The target is HyaE, a protein of the hydrogenase-1 operon of Escherichia coli: MSNDTPFDALWQRMLARGWTPVSESRLDDWLTQAPDGVVLLSSDPKRTPEVSDNPVMIGELLREFPDYTWQVAIADLEQSEAIGDRFGVFRFPATLVFTGGNYRGVLNGIHPWAELINLMRGLVEPQQERAS

The starting binder is an antibody Fv with a heavy and a light chain: VH: QVQLVQSGAEVKKPGASVKVSCKASGYTSIYLVVHWVRQAPGQGLEWMGRILIEDGSTKYAPRLQDRVTMTRDTSTSTVYMELSSLRSEDTAVYYCARQDEEMNMYWGQGTTVTVSS VL: DVVMTQSPLSLPVTLGQPASISCKSSQSLQVIQDLNLLNWFQQRPGQSPRRLIYWASNRASGVPDRFSGSGSGTDFTLKISRVEAEDVGVYYCMQTYQKPRTFGQGTRLEIK

Structure prediction before any mutation:
């Protein structure tokens, strides 16, 4: 595929990482085969340049959580909106996080590294409270 | 605190168009999403579509896709819903509703649109 | 379109008694194990709707704990443990699994 737009370039870099394209209609099937998984939702880097940093940051983030067998799905712009609508996610970039076949939550936007680690830890580590 | 104020009631003839406005106050985030839902007299709710404030992207219910247009003006914190080729079946109260990322919803007061010959 | 079917359509209840409303969808709303994309809304007479429950069982902010939601897949229930006078109105379920988002036909709750 040609790199005619900033998103085309971003997409090709994500594919080069071996990450799997997913559509809204195929998401449920993909999640069945990827009980520890993340789904990267993007917006147009032309409007939101920082979205291009998300794949690199998520790739490094997953290495900090080696107890999981992470699989990564990526959604193009159309599918990012469709999947986002399902999960109530309207701010991009966004990363949906799943462990043990369960939805853990979403990482919205770009964060300083220490904050991102803490957010992910809060999503994936066992909860001590059951009331919330 | 977010408050949504909609434009006033409209009476239209079949074949005309209507444009309803929905103005938000106290919140200017570009991350807003606004849904439009209508309710015919004595009937239930019908989702019409939604618009993302950040980039203006829209999704419409397929039944209405050919006749509905949603737009926004970020400088005035206002969204608009326009429905064309009006029919008597389009007589309804039209609501705008904003959802934030914490699953809270804020609804406008509703705009009555009456289509009669 | 996903068809949402509520029962009963009219629900007279004595003050202080429990109420239960059923919602069935024409297809599963389950994305993964504990995530079902089903919402409940309340519309009091003359007012705009408000969300009570999202994702089948999560109470929205400011909703009293006498309201609870349950169910998965295609079968969902809204319960009110003790009906109060301000609970009069019409209750709707709505799915967000597939576009277009669709509502049930509504259940009118009345005090008898």
């Amino acid at each position: 595929m040609s790199n005619d737009t900033p998103f085309d370039a971003l997409w090709q870099r994500m594919l080069a990482r071996g990450w799997t394209p997913v559509s809204e209609s195929r998401l449920d099937d993909w999640l069945t085969q990827a009980p520890d998984g993340v789904v990267l939702l993007s917006s147009d880097p032309k409007r939101t340049p920082e979205v291009s940093d998300n794949p690199v940051m998520i790739g490094e983030l997953l290495r900090e959580f080696p107890d999981y067998t992470w699989q990564v799905a990526i959604a193009d712009l159309e599918q990012s909106e469709a999947i986002g609508d399902r999960f109530g996610v309207f701010r991009f970039p966004a990363t949906l996080v799943f462990t043990g076949g369960n939805y853990r939550g979403v990482l919205n936007g770009i964060h300083p590294w220490a904050e991102l680690i803490n957010l992910m830890r809060g999503l994936v580590e066992p909860q001590q409270e059951r009331a919330s | 605190q977010v408050q949504l104020v909609q434009s006033g009631a409209e009476v239209k003839k079949p074949g005309a168009s209507v444009k309803v406005s929905c103005k938000a106050s106290g919140y200017t985030s570009i991350y807003l999403v606004v849904h439009w839902v209508r309710q015919a007299p004595g009937q239930g709710l019908e989702w019409m579509g939604r618009i993302l404030i950040e980039d203006g992207s829209t999704k419409y219910a397929p039944r209405l896709q050919d006749r509905v247009t949603m737009t926004r003006d970020t400088s005035t914190s206002t969204v608009y819903m326009e429905l064309s080729s009006l029919r008597s079946e389009d007589t309804a109260v039209y609501y705008c509703a904003r959802q934030d990322e914490e699953m809270n919803m804020y609804w406008g007061q509703g705009t009555t649109v009456t289509v009669s010959s | 379109d996903v068809v949402m079917t509520q029962s009963p359509l009219s629900l007279p209840v004595t003050l202080g008694q429990p109420a239960s409303i059923s919602c069935k969808s024409s297809q599963s709303l389950q994305v993964i194990q504990d995530l079902n994309l089903l919402n409940w809304f309340q519309q009091r007479p003359g007012q705009s709707p408000r969300r009570l429950i999202y994702w089948a069982s999560n109470r929205a902010s400011g909703v009293p704990d006498r309201f609870s939601g349950s169910g998965s897949g295609t079968d969902f229930t809204l319960k009110i443990s003790r009906v109060e006078a301000e609970d009069v109105g019409v209750y709707y379920c709505m799915q967000t699994y597939q576009k277009p988002r669709t509502f049930g036909q509504g259940t009118r709750l009345e005090i008898k």

Numbering runs sequentially along each chain and follows no antibody scheme. Binder residues are labelled heavy or light. All structures and binding outcomes here are computational predictions, plausible guesses rather than measured results.

The site mixes charged and aromatic surfaces. In the starting model, heavy V33 and L52 rest against F90 in a target loop, while heavy R50 and E101 form salt bridges with target D85 and R91, respectively. Light L35 and W55 cover target F87 and Y103, and light L37 and Y97 meet R86 on a target helix. Each mutant is compared with its parent, the best design so far.

## Mutant 1: heavy 101

Carrying E to Q at heavy position 101, the antibody is predicted to bind about as well as its parent. This CDR-H3 residue gives up its salt bridge to target R91 and hydrogen-bonds to target N108. Heavy E54 takes over the bridge, which may offset the loss. The parent stays.

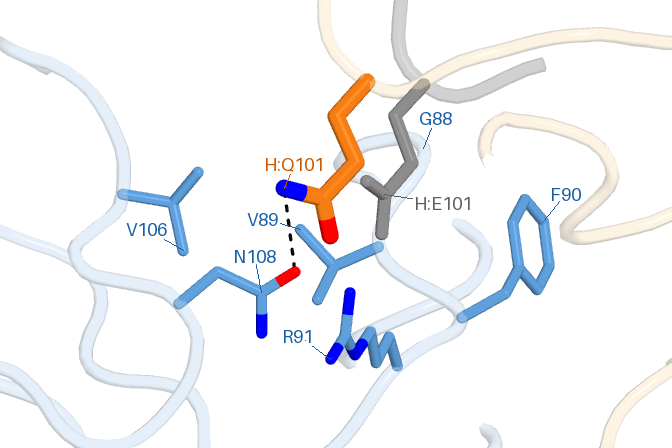
E to Q at heavy position 101 near target F90, R91 and N108, with the old side chain gray, the new one orange and target residues blue. These views use one predicted model apiece and draw its polar contacts as dashes; the text follows the consensus of the predictions, so the two can differ.

## Mutant 2: heavy 32, light 32 and 33

Applied together, L to S at heavy position 32, I to T at light position 32 and Q to K at light position 33 are predicted to be highly beneficial for binding. In CDR-L1, light I32 lies against target L31, F98 and G101 through Y103, and the smaller, more polar threonine keeps only F98. Light K33 stays peripheral, while light D34 gains contact with target N102. In CDR-H1, heavy S32 grazes target F90, where leucine has no lasting contact.

Smaller side chains may let the loops settle better, but no single mutation can take the credit. This becomes the parent.

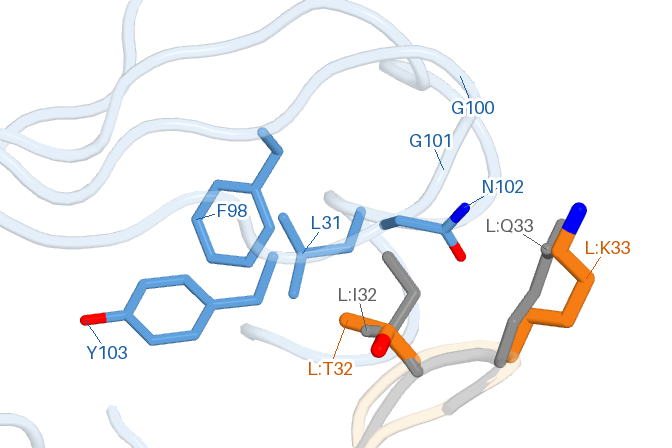
I to T at light position 32 and Q to K at light position 33, near target L31, F98, N102 and Y103.

## Mutant 3: light 99

What K to L at light position 99 produces is slightly tighter predicted binding. This CDR-L3 residue loses its salt bridge to target D85, while light Y97 gains a hydrogen bond to target R86. Exposed salt bridges compete with water, so this one may be worth little. The leucine is carried forward.

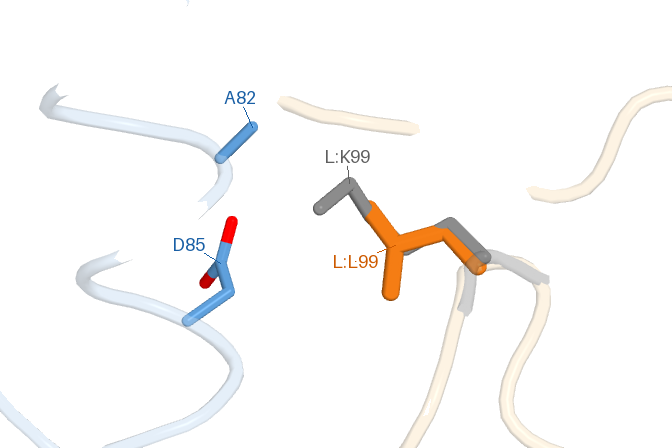
K to L at light position 99, beside target A82 and D85.

## Mutant 4: light 96

Consider T to Q at light position 96, which tends to leave predicted binding alone. The longer side chain reaches from CDR-L3 to hydrogen-bond with the backbone of target R86, a residue threonine only brushes. Losses elsewhere, including light W55 against target F87, may cancel the gain. Threonine stays.

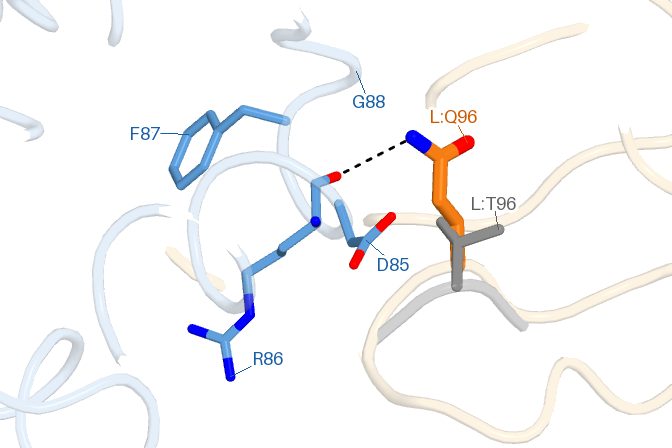
T to Q at light position 96, with target D85 through G88.

## Mutant 5: heavy 50, light 33 and 97

Carrying R to N at heavy position 50, K to S at light position 33 and Y to D at light position 97, the antibody is expected to be a far weaker binder. In the parent, heavy R50 in CDR-H2 pairs with target E81 and D85, light K33 touches target N102, and light Y97 hydrogen-bonds to target D28 and R86.

The model cannot place this mutant reliably, so its contacts are unknown. Removing positive charges and adding a negative one plausibly suits this acidic surface poorly. All three mutations are dropped.

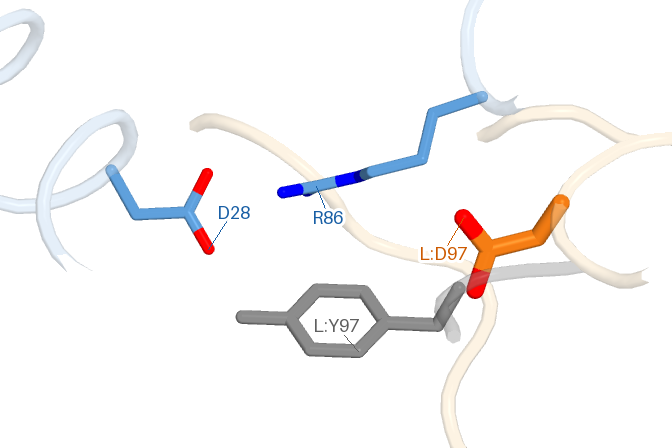
Y to D at light position 97, with target D28 and R86.

## Mutant 6: heavy 31

Applied to the parent, Y to L at heavy position 31 is predicted to be detrimental to binding. The CDR-H1 tyrosine lies against target R91, whereas leucine finds no stable partner. A flat aromatic ring suits arginine's flat charged group, and new contacts from heavy S32 apparently cannot replace it. Tyrosine stays.

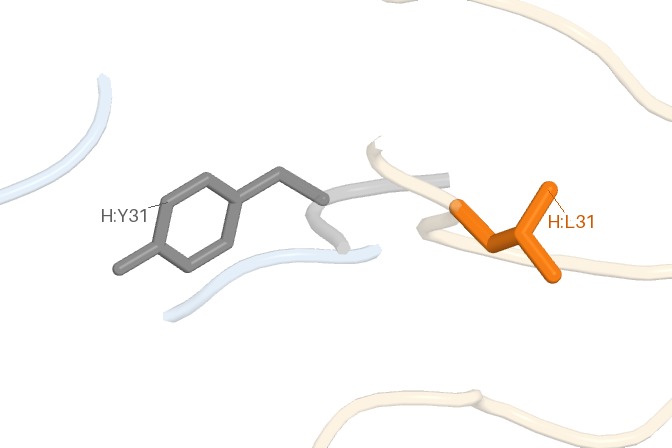
Y to L at heavy position 31, with the old binder laid onto the new pose and no target residue close enough to draw.

## Mutant 7: heavy 105

What M to E at heavy position 105 produces is weaker modelled binding. Neither residue holds a contact with the target, so any effect is presumably indirect. A new charge may unsettle CDR-H3, where heavy E101 stops nestling against target R91. Methionine stays.

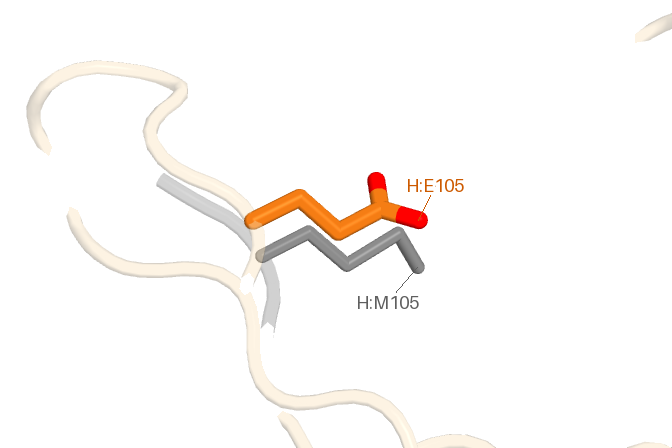
M to E at heavy position 105, with no target residue close enough to draw.

## Mutant 8: heavy 99

Consider Q to L at heavy position 99, which tends to worsen predicted binding. Glutamine in CDR-H3 only skims target G88 and F90. Leucine presses against that ring, but heavy L52 loses its own contact with it. The extra hydrophobic surface may disturb the existing fit, and the parent stands.

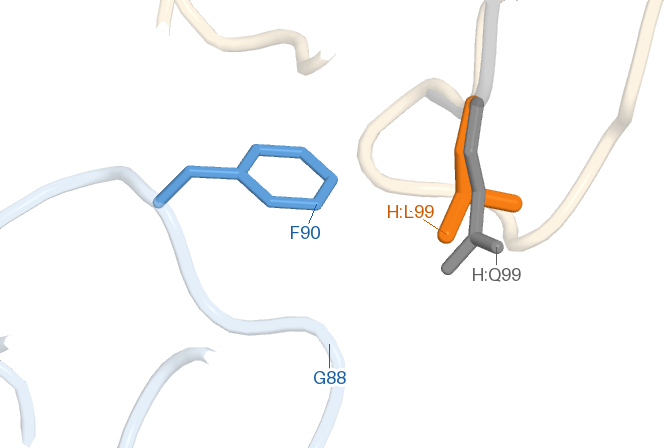
Q to L at heavy position 99, near target G88 and F90.

## Mutant 9: heavy 33

Carrying V to I at heavy position 33, the antibody is predicted to be a weaker binder than its parent. Both CDR-H1 side chains touch target F90, but with isoleucine, heavy R50 loses its bridge to target E81 and heavy E101 sits less closely against target R91. Isoleucine's particular shape may nudge its neighbours. Valine stays.

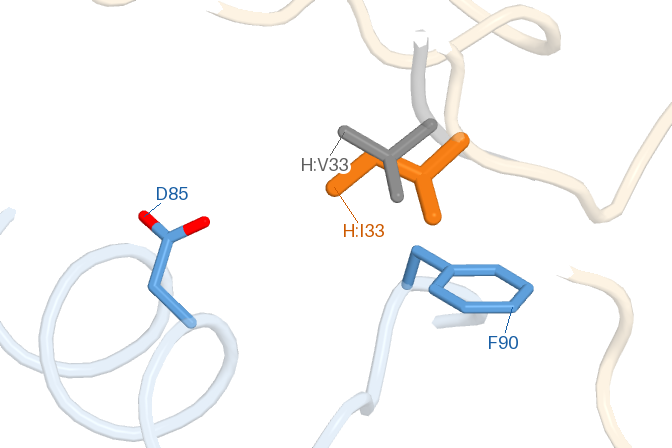
V to I at heavy position 33, with target D85 and F90.

## Mutant 10: heavy 32

Applied to the parent, S to V at heavy position 32 is predicted to be neutral for binding. Both residues merely graze target F90, which may be why polarity matters little here. Serine is retained.

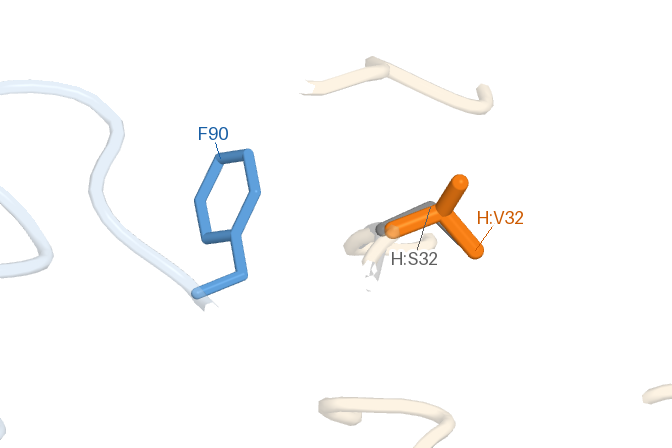
S to V at heavy position 32, beside target F90.

## Mutant 11: light 97

What Y to D at light position 97 produces on its own is essentially unaltered predicted binding. Tyrosine lies against target D28 and R86 and hydrogen-bonds to both. Aspartate keeps the backbone hydrogen bond to R86 and adds a salt bridge, perhaps offset by repulsion from D28. This mutation alone therefore does not explain mutant 5. The parent stays.

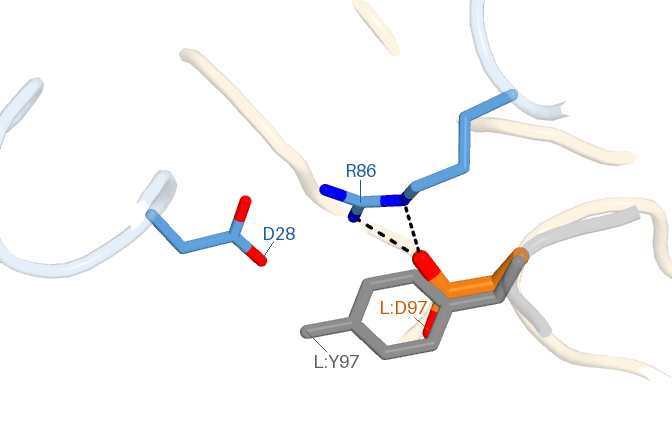
Y to D at light position 97, near target D28 and R86.

## Mutant 12: heavy 54

Consider E to D at heavy position 54, which is expected to leave binding much as it is. The shorter CDR-H2 side chain no longer reaches target R47, suggesting that their salt bridge contributes little. Glutamate stays.

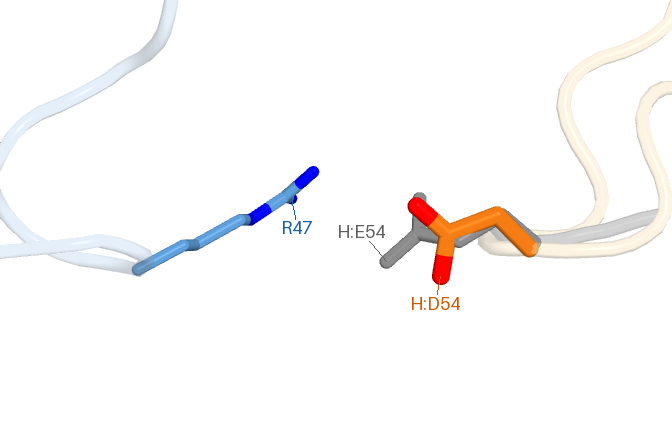
E to D at heavy position 54, with target R47.

## Mutant 13: heavy 55

Carrying D to S at heavy position 55, the antibody is expected to be a slightly stronger binder. Either CDR-H2 residue only brushes target R47, so the contacts do not explain the gain. The aspartate does sit near target E81 in the starting model, and removing its charge may ease some repulsion. This becomes the parent.

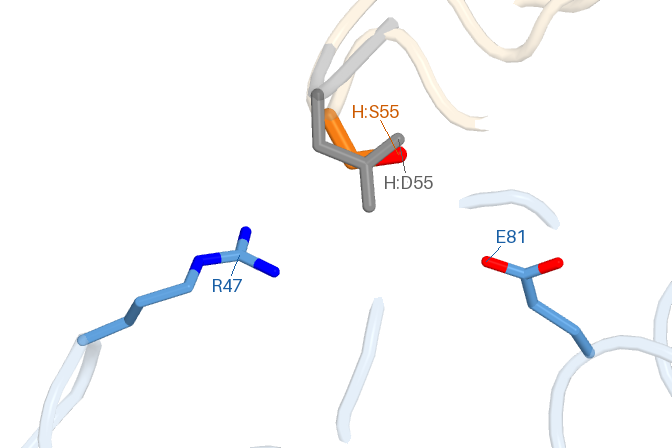
D to S at heavy position 55, near target R47 and E81.

## Mutant 14: heavy 54, light 37 and 101

Applied together, E to Y at heavy position 54, L to Q at light position 37 and R to F at light position 101 are predicted to be detrimental to binding. Heavy Y54 leans on target R47 in place of a salt bridge. Light Q37 keeps contact with target R86 and adds a hydrogen bond to its backbone, while light F101 forfeits arginine's bond to the backbone of target D85. Heavy R50 also loses its bridge to target E81.

The lost polar contacts may outweigh the new one, though the cost cannot be assigned to one mutation. None is kept.

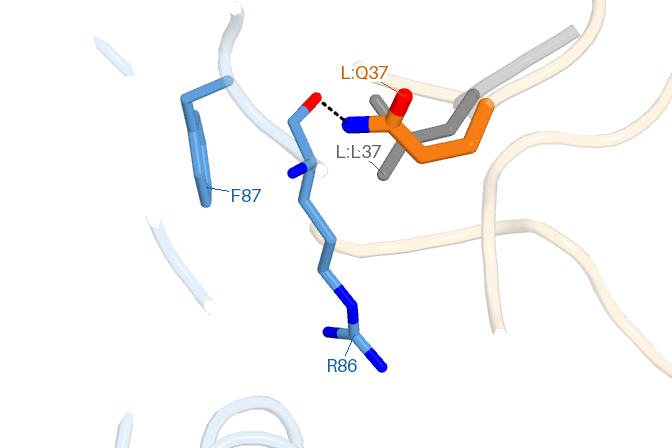
L to Q at light position 37, with target R86 and F87.

## Mutant 15: light 34

What D to W at light position 34 produces is little change in modelled binding. Tryptophan keeps the CDR-L1 contact with target N102 and adds a hydrogen bond to it. There seems to be room for a large ring but little reward, so aspartate stays.

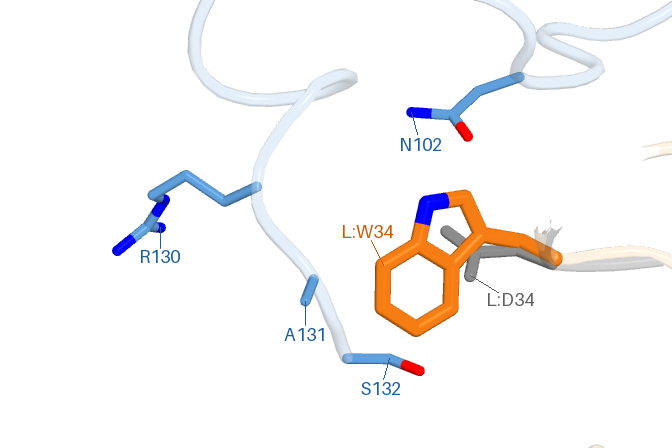
D to W at light position 34, near target N102 and R130 through S132.

## Mutant 16: heavy 33

Consider V to L at heavy position 33, which tends to leave predicted binding alone. Leucine meets target F90 as valine does, and heavy R50 keeps its bridge to target E81. Since leucine and isoleucine are the same size, mutant 9 more likely reflects branching than bulk. The parent is unchanged.

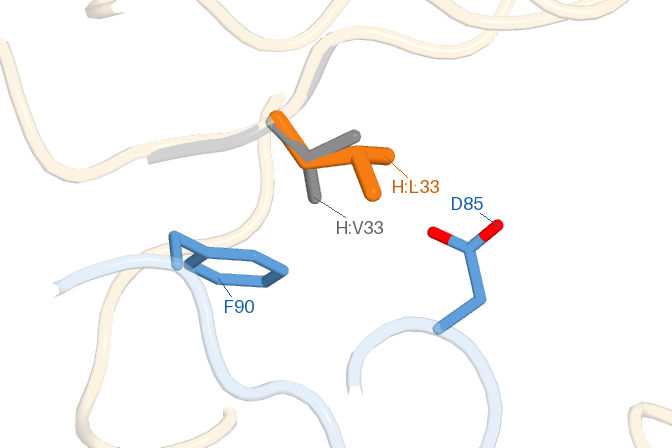
V to L at heavy position 33, with target D85 and F90.

## Mutant 17: light 34

Carrying D to N at light position 34, the antibody is predicted to bind much like its parent. Asparagine still touches target N102 and also reaches target Y103, hydrogen-bonding to its backbone. Light L35 loses contact with that same tyrosine, so the trade may be even. It is not kept.

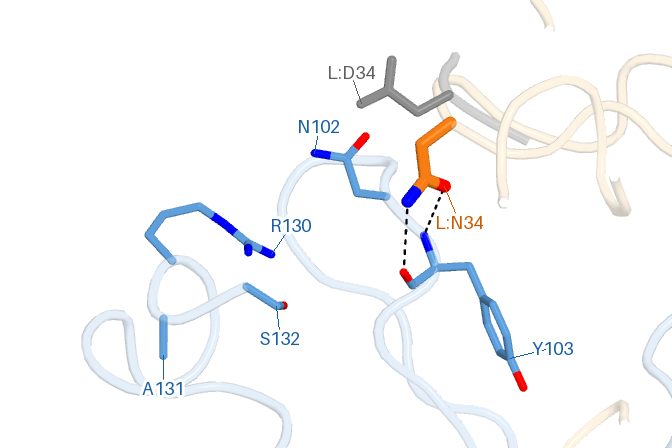
D to N at light position 34, near target N102, Y103 and R130.

## Mutant 18: light 33

Applied to the parent, K to I at light position 33 is predicted to be neutral for binding. Both side chains only skirt the target loop around G101, suggesting that positive charge is not needed here. Lysine stays.

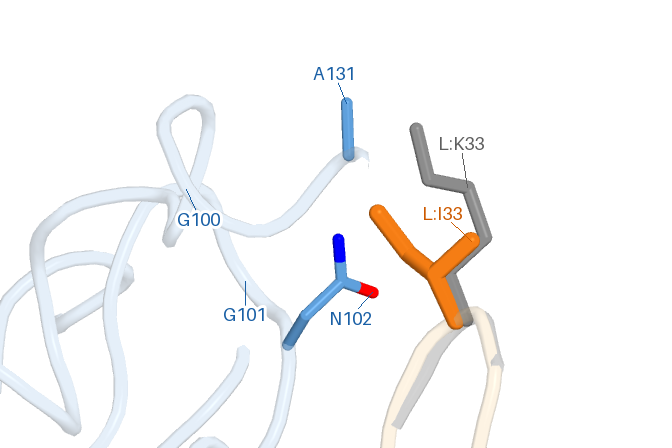
K to I at light position 33, beside target G100, G101 and N102.

## Mutant 19: light 34

What D to L at light position 34 produces is about the same predicted binding. Leucine rests against target N102 as aspartate does, so this contact seems indifferent to charge. The parent stands.

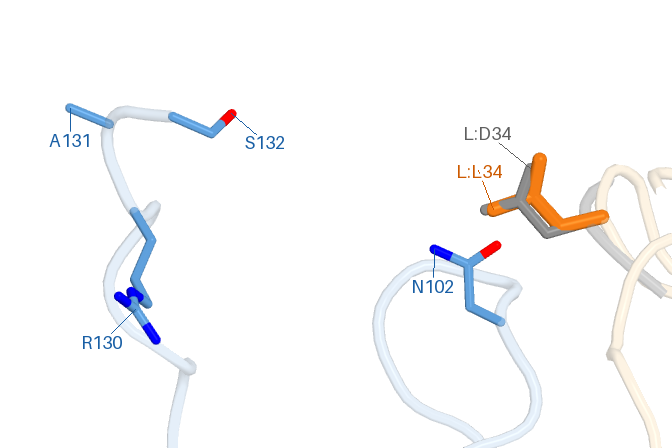
D to L at light position 34, near target N102 and R130 through S132.

## The resulting design

The best design overall is mutant 13: VH: QVQLVQSGAEVKKPGASVKVSCKASGYTSIYSVVHWVRQAPGQGLEWMGRILIESGSTKYAPRLQDRVTMTRDTSTSTVYMELSSLRSEDTAVYYCARQDEEMNMYWGQGTTVTVSS VL: DVVMTQSPLSLPVTLGQPASISCKSSQSLQVTKDLNLLNWFQQRPGQSPRRLIYWASNRASGVPDRFSGSGSGTDFTLKISRVEAEDVGVYYCMQTYQLPRTFGQGTRLEIK

It carries L to S at heavy position 32, D to S at heavy position 55, I to T at light position 32, Q to K at light position 33 and K to L at light position 99. Its interface is confidently modelled, and it is predicted to bind far better than the start, with the largest step coming from the combined mutations of mutant 2.

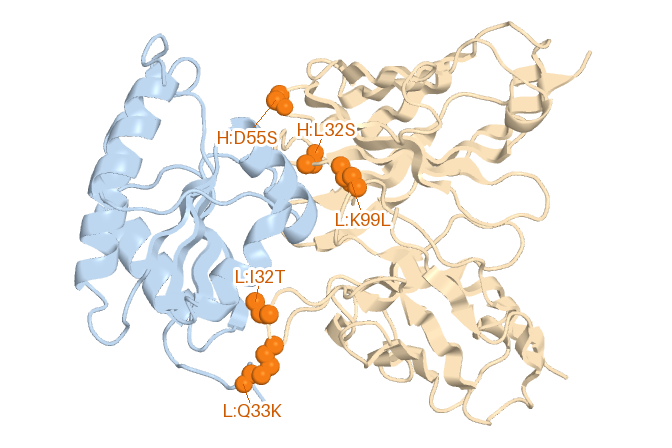
The whole final complex, with the target pale blue, the binder pale orange and side chains that differ from the start as orange spheres.

## What HyaE wants from a binder

On the heavy chain, the predictions favor aromatic Y31 against target R91, and valine or leucine at position 33 against target F90. They also appear to favor positive heavy R50 facing target E81 and D85, although it is never changed alone. On the light chain, hydrophobic L35 and W55 cover target F87 and Y103, L37 meets target R86, and R101 bonds to the backbone of target D85. These roles come from the modelled structure and are not tested singly.

The favored design has small polar residues at heavy 32 and light 32, which arrive together, and there is a slight preference for uncharged serine at heavy 55 and leucine at light 99. Light 33 and 34 tolerate quite different side chains, and light 97 accepts tyrosine or aspartate.

The predictions argue against leucine at heavy 31 or 99, isoleucine at heavy 33, glutamate at heavy 105, and the combinations that remove heavy R50 or light R101. They also give little reason to chase extra hydrogen bonds, since those added at light 34 and 96 leave expected binding about where it was.